# Fitting a nanobody to an anti-sigma factor antagonist

How does a binder cover a surface where oily and charged side chains lie close together? Burying leucine and valine is generally favorable, but taking water away from glutamate or lysine has a cost unless a polar partner replaces it. This site, on an anti-sigma factor antagonist from Pseudonocardiaceae, presents both kinds. All structures and outcomes here are computational predictions, and none comes from an assay.

Target sequence: MELVITADRSDDAVIVRAKGEVDLGTVAQLTSALDAACDEASPPLAVVADLGGVTFLASSGLSALVRAHERCEDAGTPLRVIVGNRAVLRGFEVTGLDKLLDIREGE

Starting nanobody (VHH): EVQLVESGGGLVQPGGSLRLSCAASGFFIQFFKISWVRQAPGKGLEWIGRIGADGSVNYNPSLKSLVTISRDNSKNTLYLQMNSLRAEDTATYYCATTVNNWRGPRKDWWGQGTTVTVSS

Co-folded model of the target and the binder:
């Protein structure tokens, strides 16, 4: 129901972790966090969108990740997306976004 | 497989209008940057404009008063509206998108094109 966003930083990446459901009512939090991560990251740092805790990802959430991809591409920053379940992964596959985004299954 | 199929070309009189379509399959156009490009007989490629995933459109400045790019996400189709057509607008019109494949080379997908002939 609710979405929780946390940010983290490693030696190699700025990390945005999301837990819960991403839909029209919650996506603004994800968009804001990804924008901040893209602004903070500079090469060689990557941005990691960790969706391992996301149980539902609506089309608005997919749009947020495309936006982050374009910002990172313009900045020369690698973007990696981590997914935690098959339903979310299938959303990327059905839309063709698995051909655009670097999507990894988490652990 | 990704496919782009242009349609709507044909013979039109000078001063006329025409709307071209680009139907996509294998991906959802709302998430991709997609361009219209044309090639007049015996000439090089001329970029017309691009619609971004956010819906913003960037046009070739020399053409922007003559064309409008739009899309209908429910039909997975991109459009090019052309007005006040002239003989120099005779060309094959293509839609194209570029995908950064992180596991392989960057890949461009192009349609086969639709031909517009502007003639009296």
């Amino acid at each position: 129901m609710e979405l929780v966003i946390t940010a983290d930083r490693s030696d190699d990446a700025v990390i945005v972790r999301a837990k819960g459901e991403v839909d029209l009512g919650t996506v603004a939090q994800l968009t804001s966090a990804l924008d901040a991560a893209c602004d903070e990251a500079s090469p060689p740092l990557a941005v990691v969108a960790d969706l391992g805790g996301v149980t539902f990802l609506a089309s608005s959430g997919l749009s947020a990740l495309v936006r982050a991809h374009e910002r990172c591409e313009d900045a020369g920053t690698p973007l990696r997306v981590i997914v935690g379940n098959r339903a979310v992964l299938r959303g990327f596959e059905v839309t063709g976004l698995d051909k655009l985004l670097d999507i990894r299954e988490g652990e | 497989e990704v496919q782009l199929v242009e349609s709507g070309g044909g013979l039109v009189q000078p001063g006329g209008s025409l709307r071209l379509s680009c139907a996509a399959s294998g991906f959802f156009i709302q998430f991709f940057k997609i361009s219209w490009v044309r090639q007049a007989p015996g000439k090089g490629l001329e970029w017309i404009g691009r619609i971004g995933a956010d819906g913003s459109v960037n046009y070739n400045p020399s053409l922007k008063s003559l064309v409008t790019i739009s899309r209908d996400n429910s039909k997975n189709t991109l459009y090019l509206q052309m007005n006040s057509l002239r003989a120099e607008d005779t060309a094959t019109y293509y839609c194209a998108t570029t995908v950064n494949n992180w596991r392989g080379p960057r890949k461009d997908w192009w349609g086969q094109g639709t031909t517009v002939t502007v003639s009296s």

Numbering is sequential along each chain, without an antibody scheme, and residues are the binder's unless identified as the target's. Each trial alters the running best, initially the starting nanobody, and is compared with it.

## The rim of the interface

Problem 1. Is the predicted effect of F27L+A53T on affinity positive, negative, or null?

Solution. Positive, and both mutations enter the running best. In the first binding loop, CDR1, L27 only grazes target T95 and G96, as F27 does. In CDR2, A53 hardly reaches target V66 and E70, whereas T53 rests against both and hydrogen-bonds to the glutamate. Threonine's methyl and hydroxyl plausibly suit this mixed surface. In CDR3, V99, W102 and R103 gain packing against target L100, P78 and D102, respectively. Neither mutation can be credited alone.

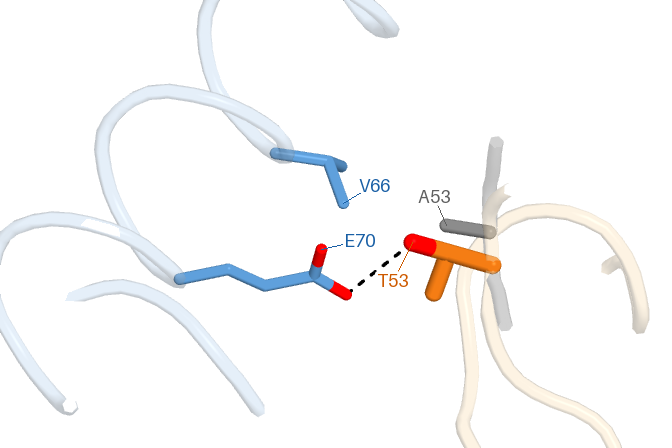
A53T beside target V66 and E70, with the old side chain gray, the new one orange and target residues blue. Here and below, any dashes link polar atoms that lie close in one sampled model; some don't hold up in repeat predictions, and the text doesn't count them.

Problem 2. Is N101T predicted to make the nanobody a weaker binder?

Solution. No, predicted binding is essentially unchanged, and N101 stays. Asparagine brushes target K99 and L101, threonine only the lysine. W102 loses its packing with target P78, and R103 its packing and salt bridge with target D102, suggesting that these contacts are dispensable here.

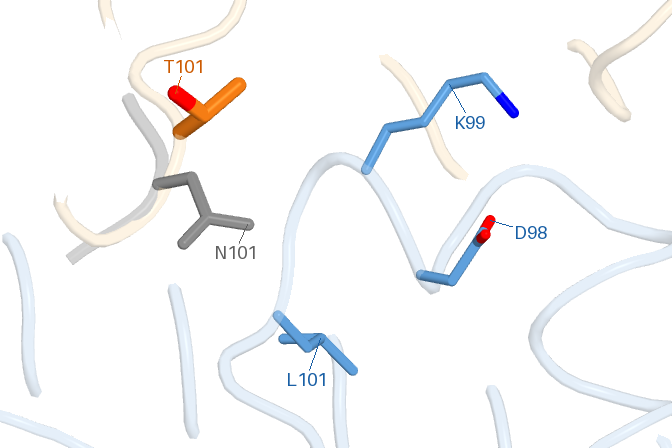
N101T with target D98, K99 and L101.

Problem 3. Should G26R go into the affinity-maturation round?

Solution. Optional; modelled binding seems unaffected, and G26 stays. Glycine skims target G96 and K99, while arginine skims only the former, so the added charge finds no evident partner.

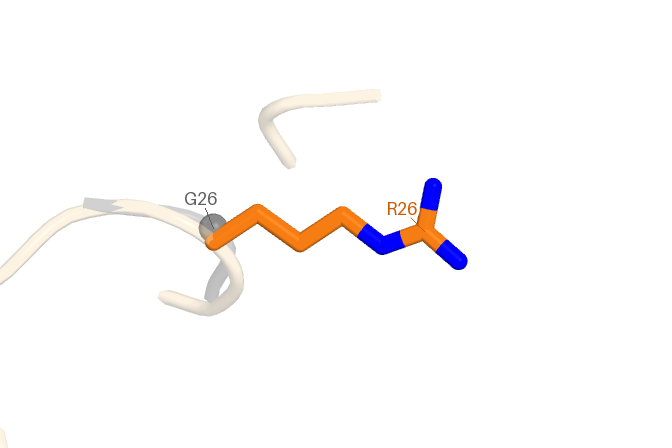
G26R, with no target residue near enough to draw.

Problem 4. Does L27T make the modelled binder stickier to the target?

Solution. No, it is predicted to be far less sticky, so L27 stays. Leucine has only glancing contact with target T95 and G96, yet the threonine variant cannot be placed reliably on the target. Those contacts do not explain the loss; perhaps a sizeable hydrophobic residue supports CDR1's shape.

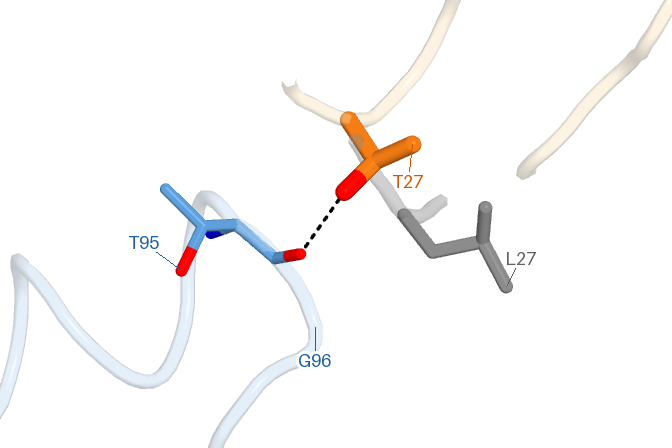
L27T with target T95 and G96.

Problem 5. Is the computed effect of T53S on affinity positive, negative, or null?

Solution. About null, and T53 stays. Serine gives up the packing against target V66 and E70 but keeps the hydrogen bond to the glutamate. The hydroxyl therefore seems more useful than the methyl.

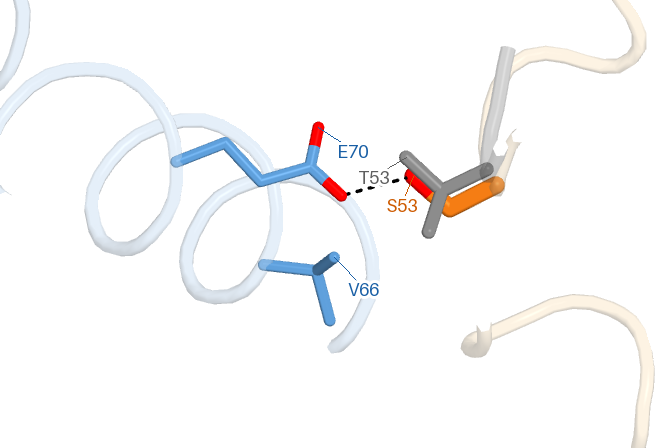
T53S with target V66 and E70.

## CDR1 and the aromatic contacts

Problem 6. Is K33A expected to make the nanobody a weaker binder?

Solution. Yes, weaker in the prediction, so K33 stays. Lysine lies against target E70, where its positive charge is probably welcome, while alanine makes no lasting contact. Packing also disappears between T53 and target E70, and between R103 and target D102. N100 now meets target H69 and R106 forms a salt bridge with target E73, but these gains apparently fall short.

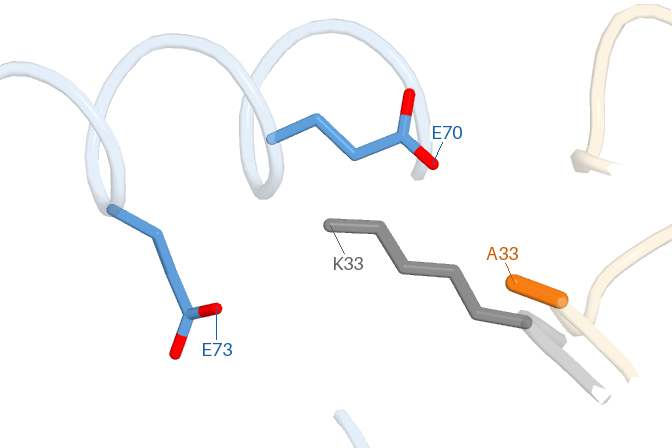
K33A with target E70 and E73.

Problem 7. Should F28T go into the affinity-maturation round?

Solution. Optional; predicted binding seems unaffected, and F28 stays. Phenylalanine covers target V94 and T95. Threonine loses the valine but keeps both the packing and the backbone-to-backbone hydrogen bond with target T95, a bond that needs no ring.

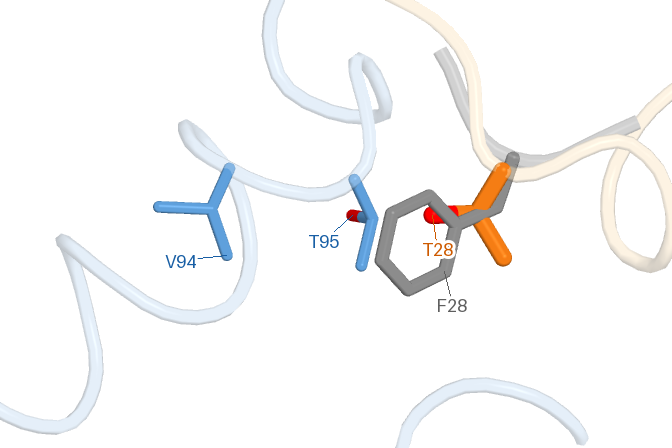
F28T with target V94 and T95.

Problem 8. Does F31G make the modelled binder stickier?

Solution. No, far less sticky by prediction, so F31 stays. Its ring nestles among target L62, S63, V66, T95 and L97. Glycine has no side chain to cover this largely nonpolar patch, which likely explains why no trustworthy binding arrangement emerges.

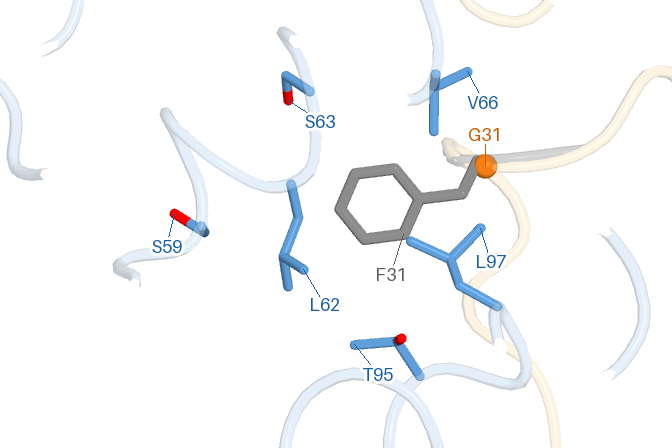
F31G, with the variant laid onto the earlier design's pose, beside target S59, L62, S63, V66, T95 and L97.

Problem 9. Is the predicted effect of W102Y on affinity positive, negative, or null?

Solution. About null, and W102 stays. This CDR3 tryptophan leans on target loop residues T77 and P78, whereas tyrosine leans on target P78 and D102. Either ring appears to give the proline an adequate surface.

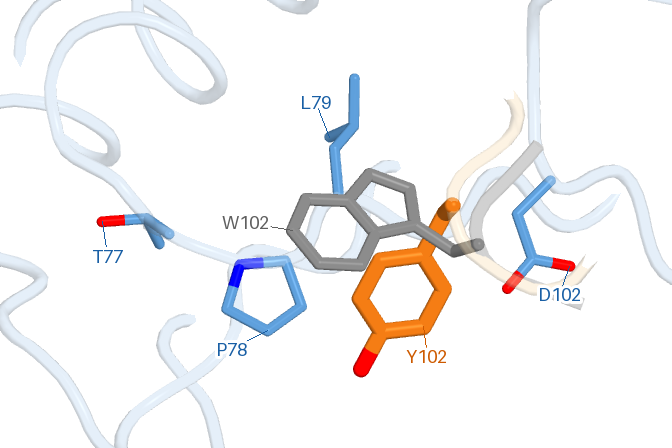
W102Y with target T77, P78, L79 and D102.

Problem 10. Does F31Y weaken computed binding?

Solution. No, it is about the same, and F31 stays. Tyrosine drops target S63 but still meets target L62, V66, T95 and L97. Set beside glycine, this suggests that the ring does the work and an added hydroxyl is tolerated.

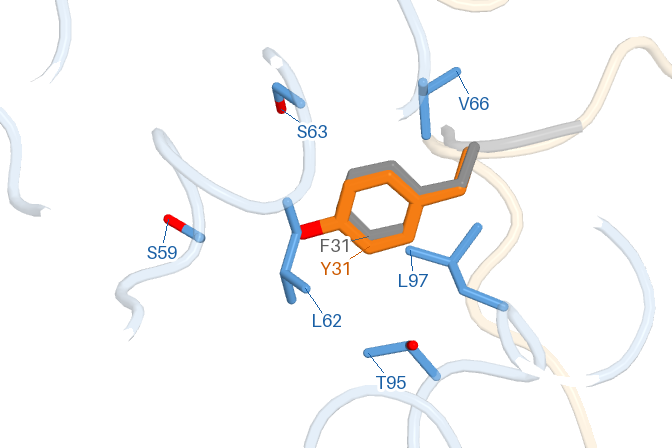
F31Y with target S59, L62, S63, V66, T95 and L97.

Problem 11. Should F28L go into the affinity-maturation round?

Solution. No; it seems to undermine predicted binding, so F28 stays. Like threonine, leucine loses target V94 while keeping the packing and backbone bond with target T95, so local contacts cannot explain the difference. Leucine may disturb the wider fit, since F31 stops packing against target V66, and T53 against target E70.

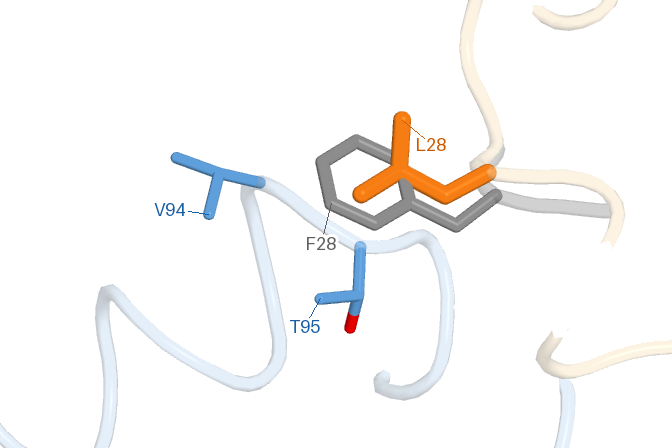
F28L with target V94 and T95.

## The CDR3 loop

Problem 12. Does P105G make the modelled binder stickier?

Solution. Yes, stickier in the prediction, and G105 joins the running best. Neither residue holds a steady contact with the target, but R103 no longer sits close to the similarly charged target R104. Swapping rigid proline for flexible glycine may let the loop settle more comfortably.

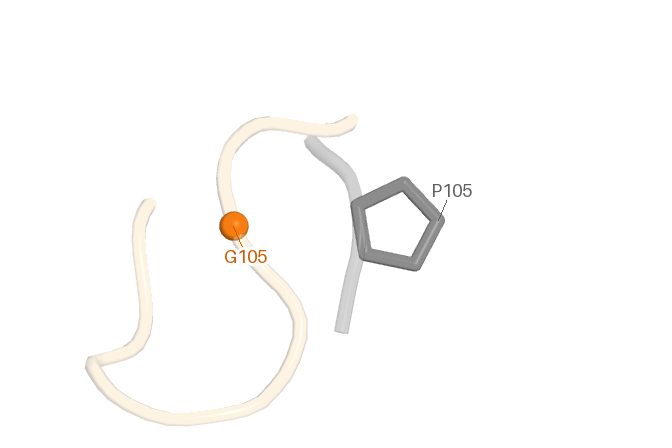
P105G, with no target residue near enough to draw.

Problem 13. Is the expected effect of W102R on affinity positive, negative, or null?

Solution. About null, and W102 stays. Arginine rests on target P78 as tryptophan does, so aromaticity seems unnecessary. N101 gains a hydrogen bond to the backbone of target L101, while R103 again approaches target R104; the two effects may offset each other.

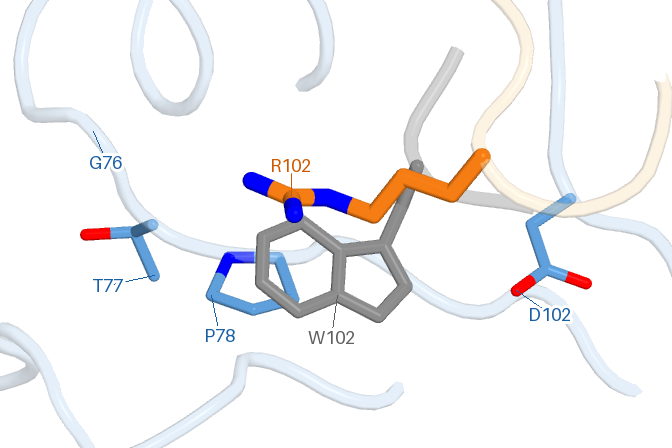
W102R with target G76, T77, P78 and D102.

Problem 14. Is G104T predicted to make the nanobody a weaker binder?

Solution. No, a far stronger one by prediction, and T104 joins the running best. Neither glycine nor threonine steadily touches the target. However, N100 gains a backbone hydrogen bond with target H69 and a hydrogen bond to target E73, and N101 bonds to the backbone of target L101. Threonine's more restricted backbone may hold these polar neighbors in position.

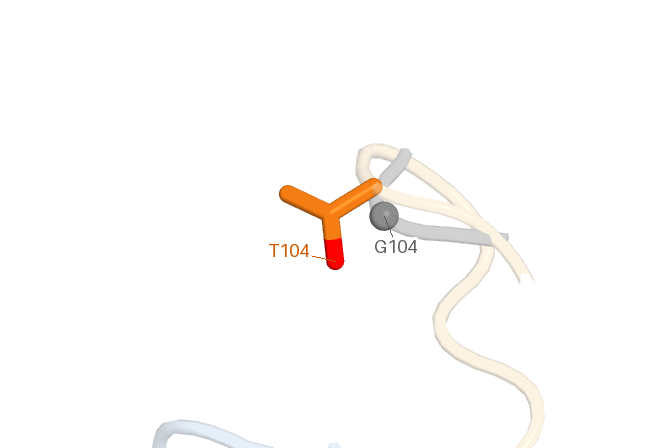
G104T, with no target residue near enough to draw.

## The nonpolar patch and the charged edge

Problem 15. Should L27R go into the affinity-maturation round?

Solution. No; it seems to undermine modelled binding severely, so L27 stays. Light contact shifts from target T95 and G96 to target V94 and T95. Meanwhile, F28 loses its packing with target V94 and its backbone bond with target T95. As with threonine, a polar replacement may unsettle CDR1.

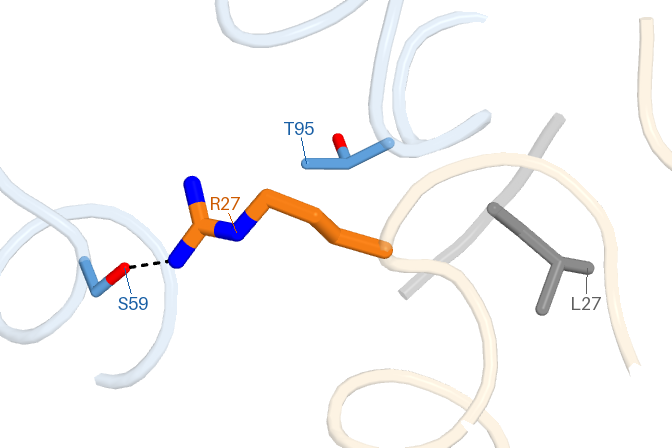
L27R, with the old binder laid onto the new pose, beside target S59 and T95.

Problem 16. Does F32L make the modelled binder stickier?

Solution. No, it is computed to be far less sticky, so F32 stays. The flat ring lies over target G96 and L97, a fit that branched leucine, left without steady contact, apparently cannot copy. F31 also loses target S63, and framework W109 loses target K99. A new backbone hydrogen bond between G26 and target K99, and packing of L27 against target G96, do not compensate.

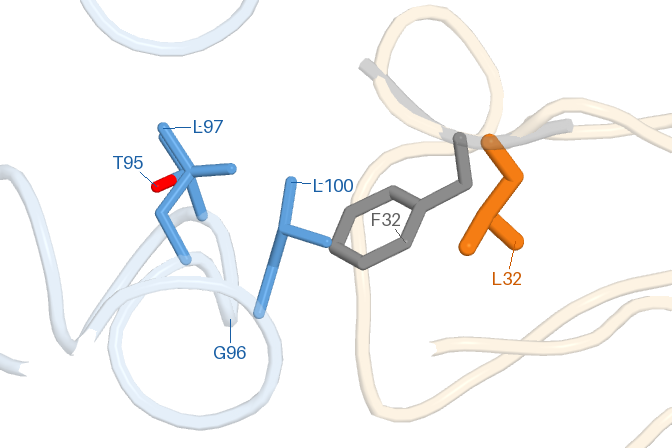
F32L with target T95, G96, L97 and L100.

Problem 17. Is the predicted effect of F31S+R103H on affinity positive, negative, or null?

Solution. Strongly negative, and neither mutation is kept. Of the patch that F31 covers, serine reaches only target L97. Histidine still lies against target D102 but loses arginine's salt bridge there, along with its closeness to target R104. The F31G result makes the missing ring a likely cause, although this trial cannot separate the two.

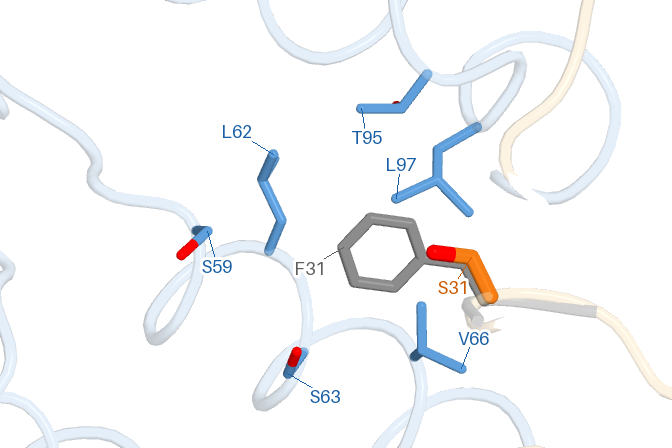
F31S with target S59, L62, S63, V66, T95 and L97.

Problem 18. With CDR3 now altered, does F28T weaken predicted binding?

Solution. No, it is again about unchanged, and F28 stays. Threonine once more gives up target V94 while preserving the packing and backbone bond with target T95.

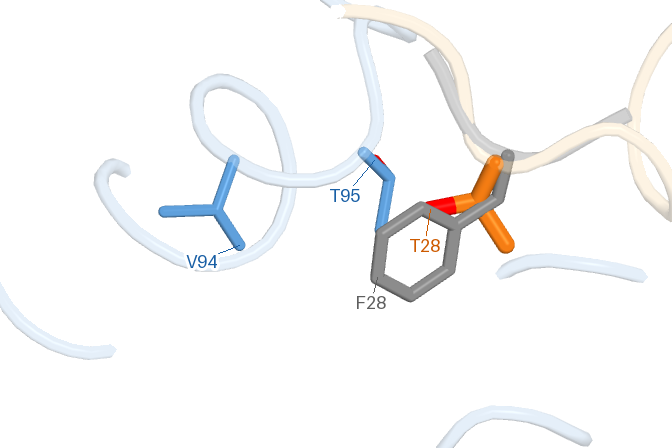
F28T beside target V94 and T95.

Problem 19. Should R103K go into the affinity-maturation round?

Solution. Optional; computed binding seems unaffected, and R103 stays. Lysine remains against target D102 and near the positive charge of target R104, but loses the salt bridge to the first and the packing with the second. That bridge seems to add little, perhaps because water competes for the charges.

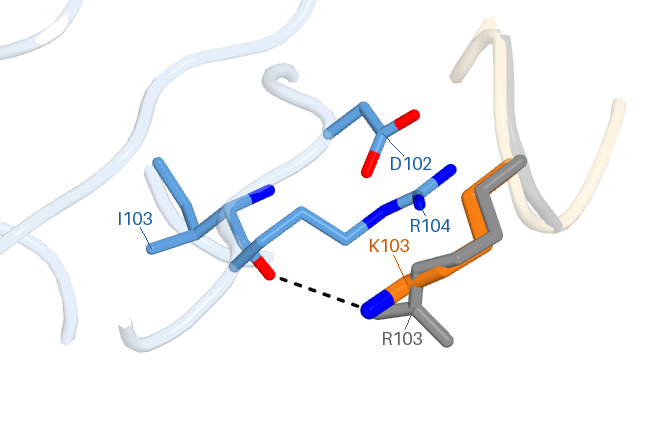
R103K with target D102, I103 and R104.

## The whole interface

The overall best design carries F27L+A53T+G104T+P105G and is predicted to bind far better than the start.

Final sequence: EVQLVESGGGLVQPGGSLRLSCAASGLFIQFFKISWVRQAPGKGLEWIGRIGTDGSVNYNPSLKSLVTISRDNSKNTLYLQMNSLRAEDTATYYCATTVNNWRTGRKDWWGQGTTVTVSS

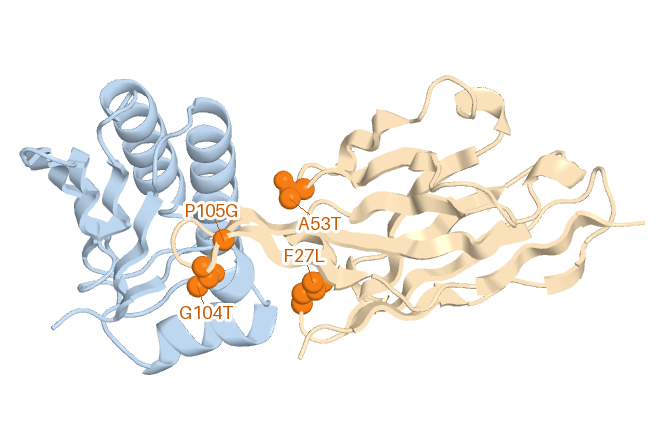
The final complex, with the target pale blue, the binder pale orange and side chains that differ from the start as orange spheres.

The predictions favor an aromatic center in CDR1: phenylalanine or tyrosine at 31 over target L62, V66, T95 and L97, and phenylalanine at 32 over target G96 and L97. They also favor a sizeable hydrophobic residue at 27, despite its scant contact, and phenylalanine or threonine at 28, with its backbone bonded to target T95.

Around that center, they favor lysine at 33 and a small hydroxyl-bearing residue at 53, both facing target E70. In CDR3 they favor T104 and G105, which probably shape the loop so that N100 and N101 can hydrogen-bond to the target. Position 102 accepts tryptophan, tyrosine or arginine, and 103 accepts arginine or lysine.

They disfavor tiny residues at 31, leucine at 28 or 32, threonine or arginine at 27, and alanine at 33.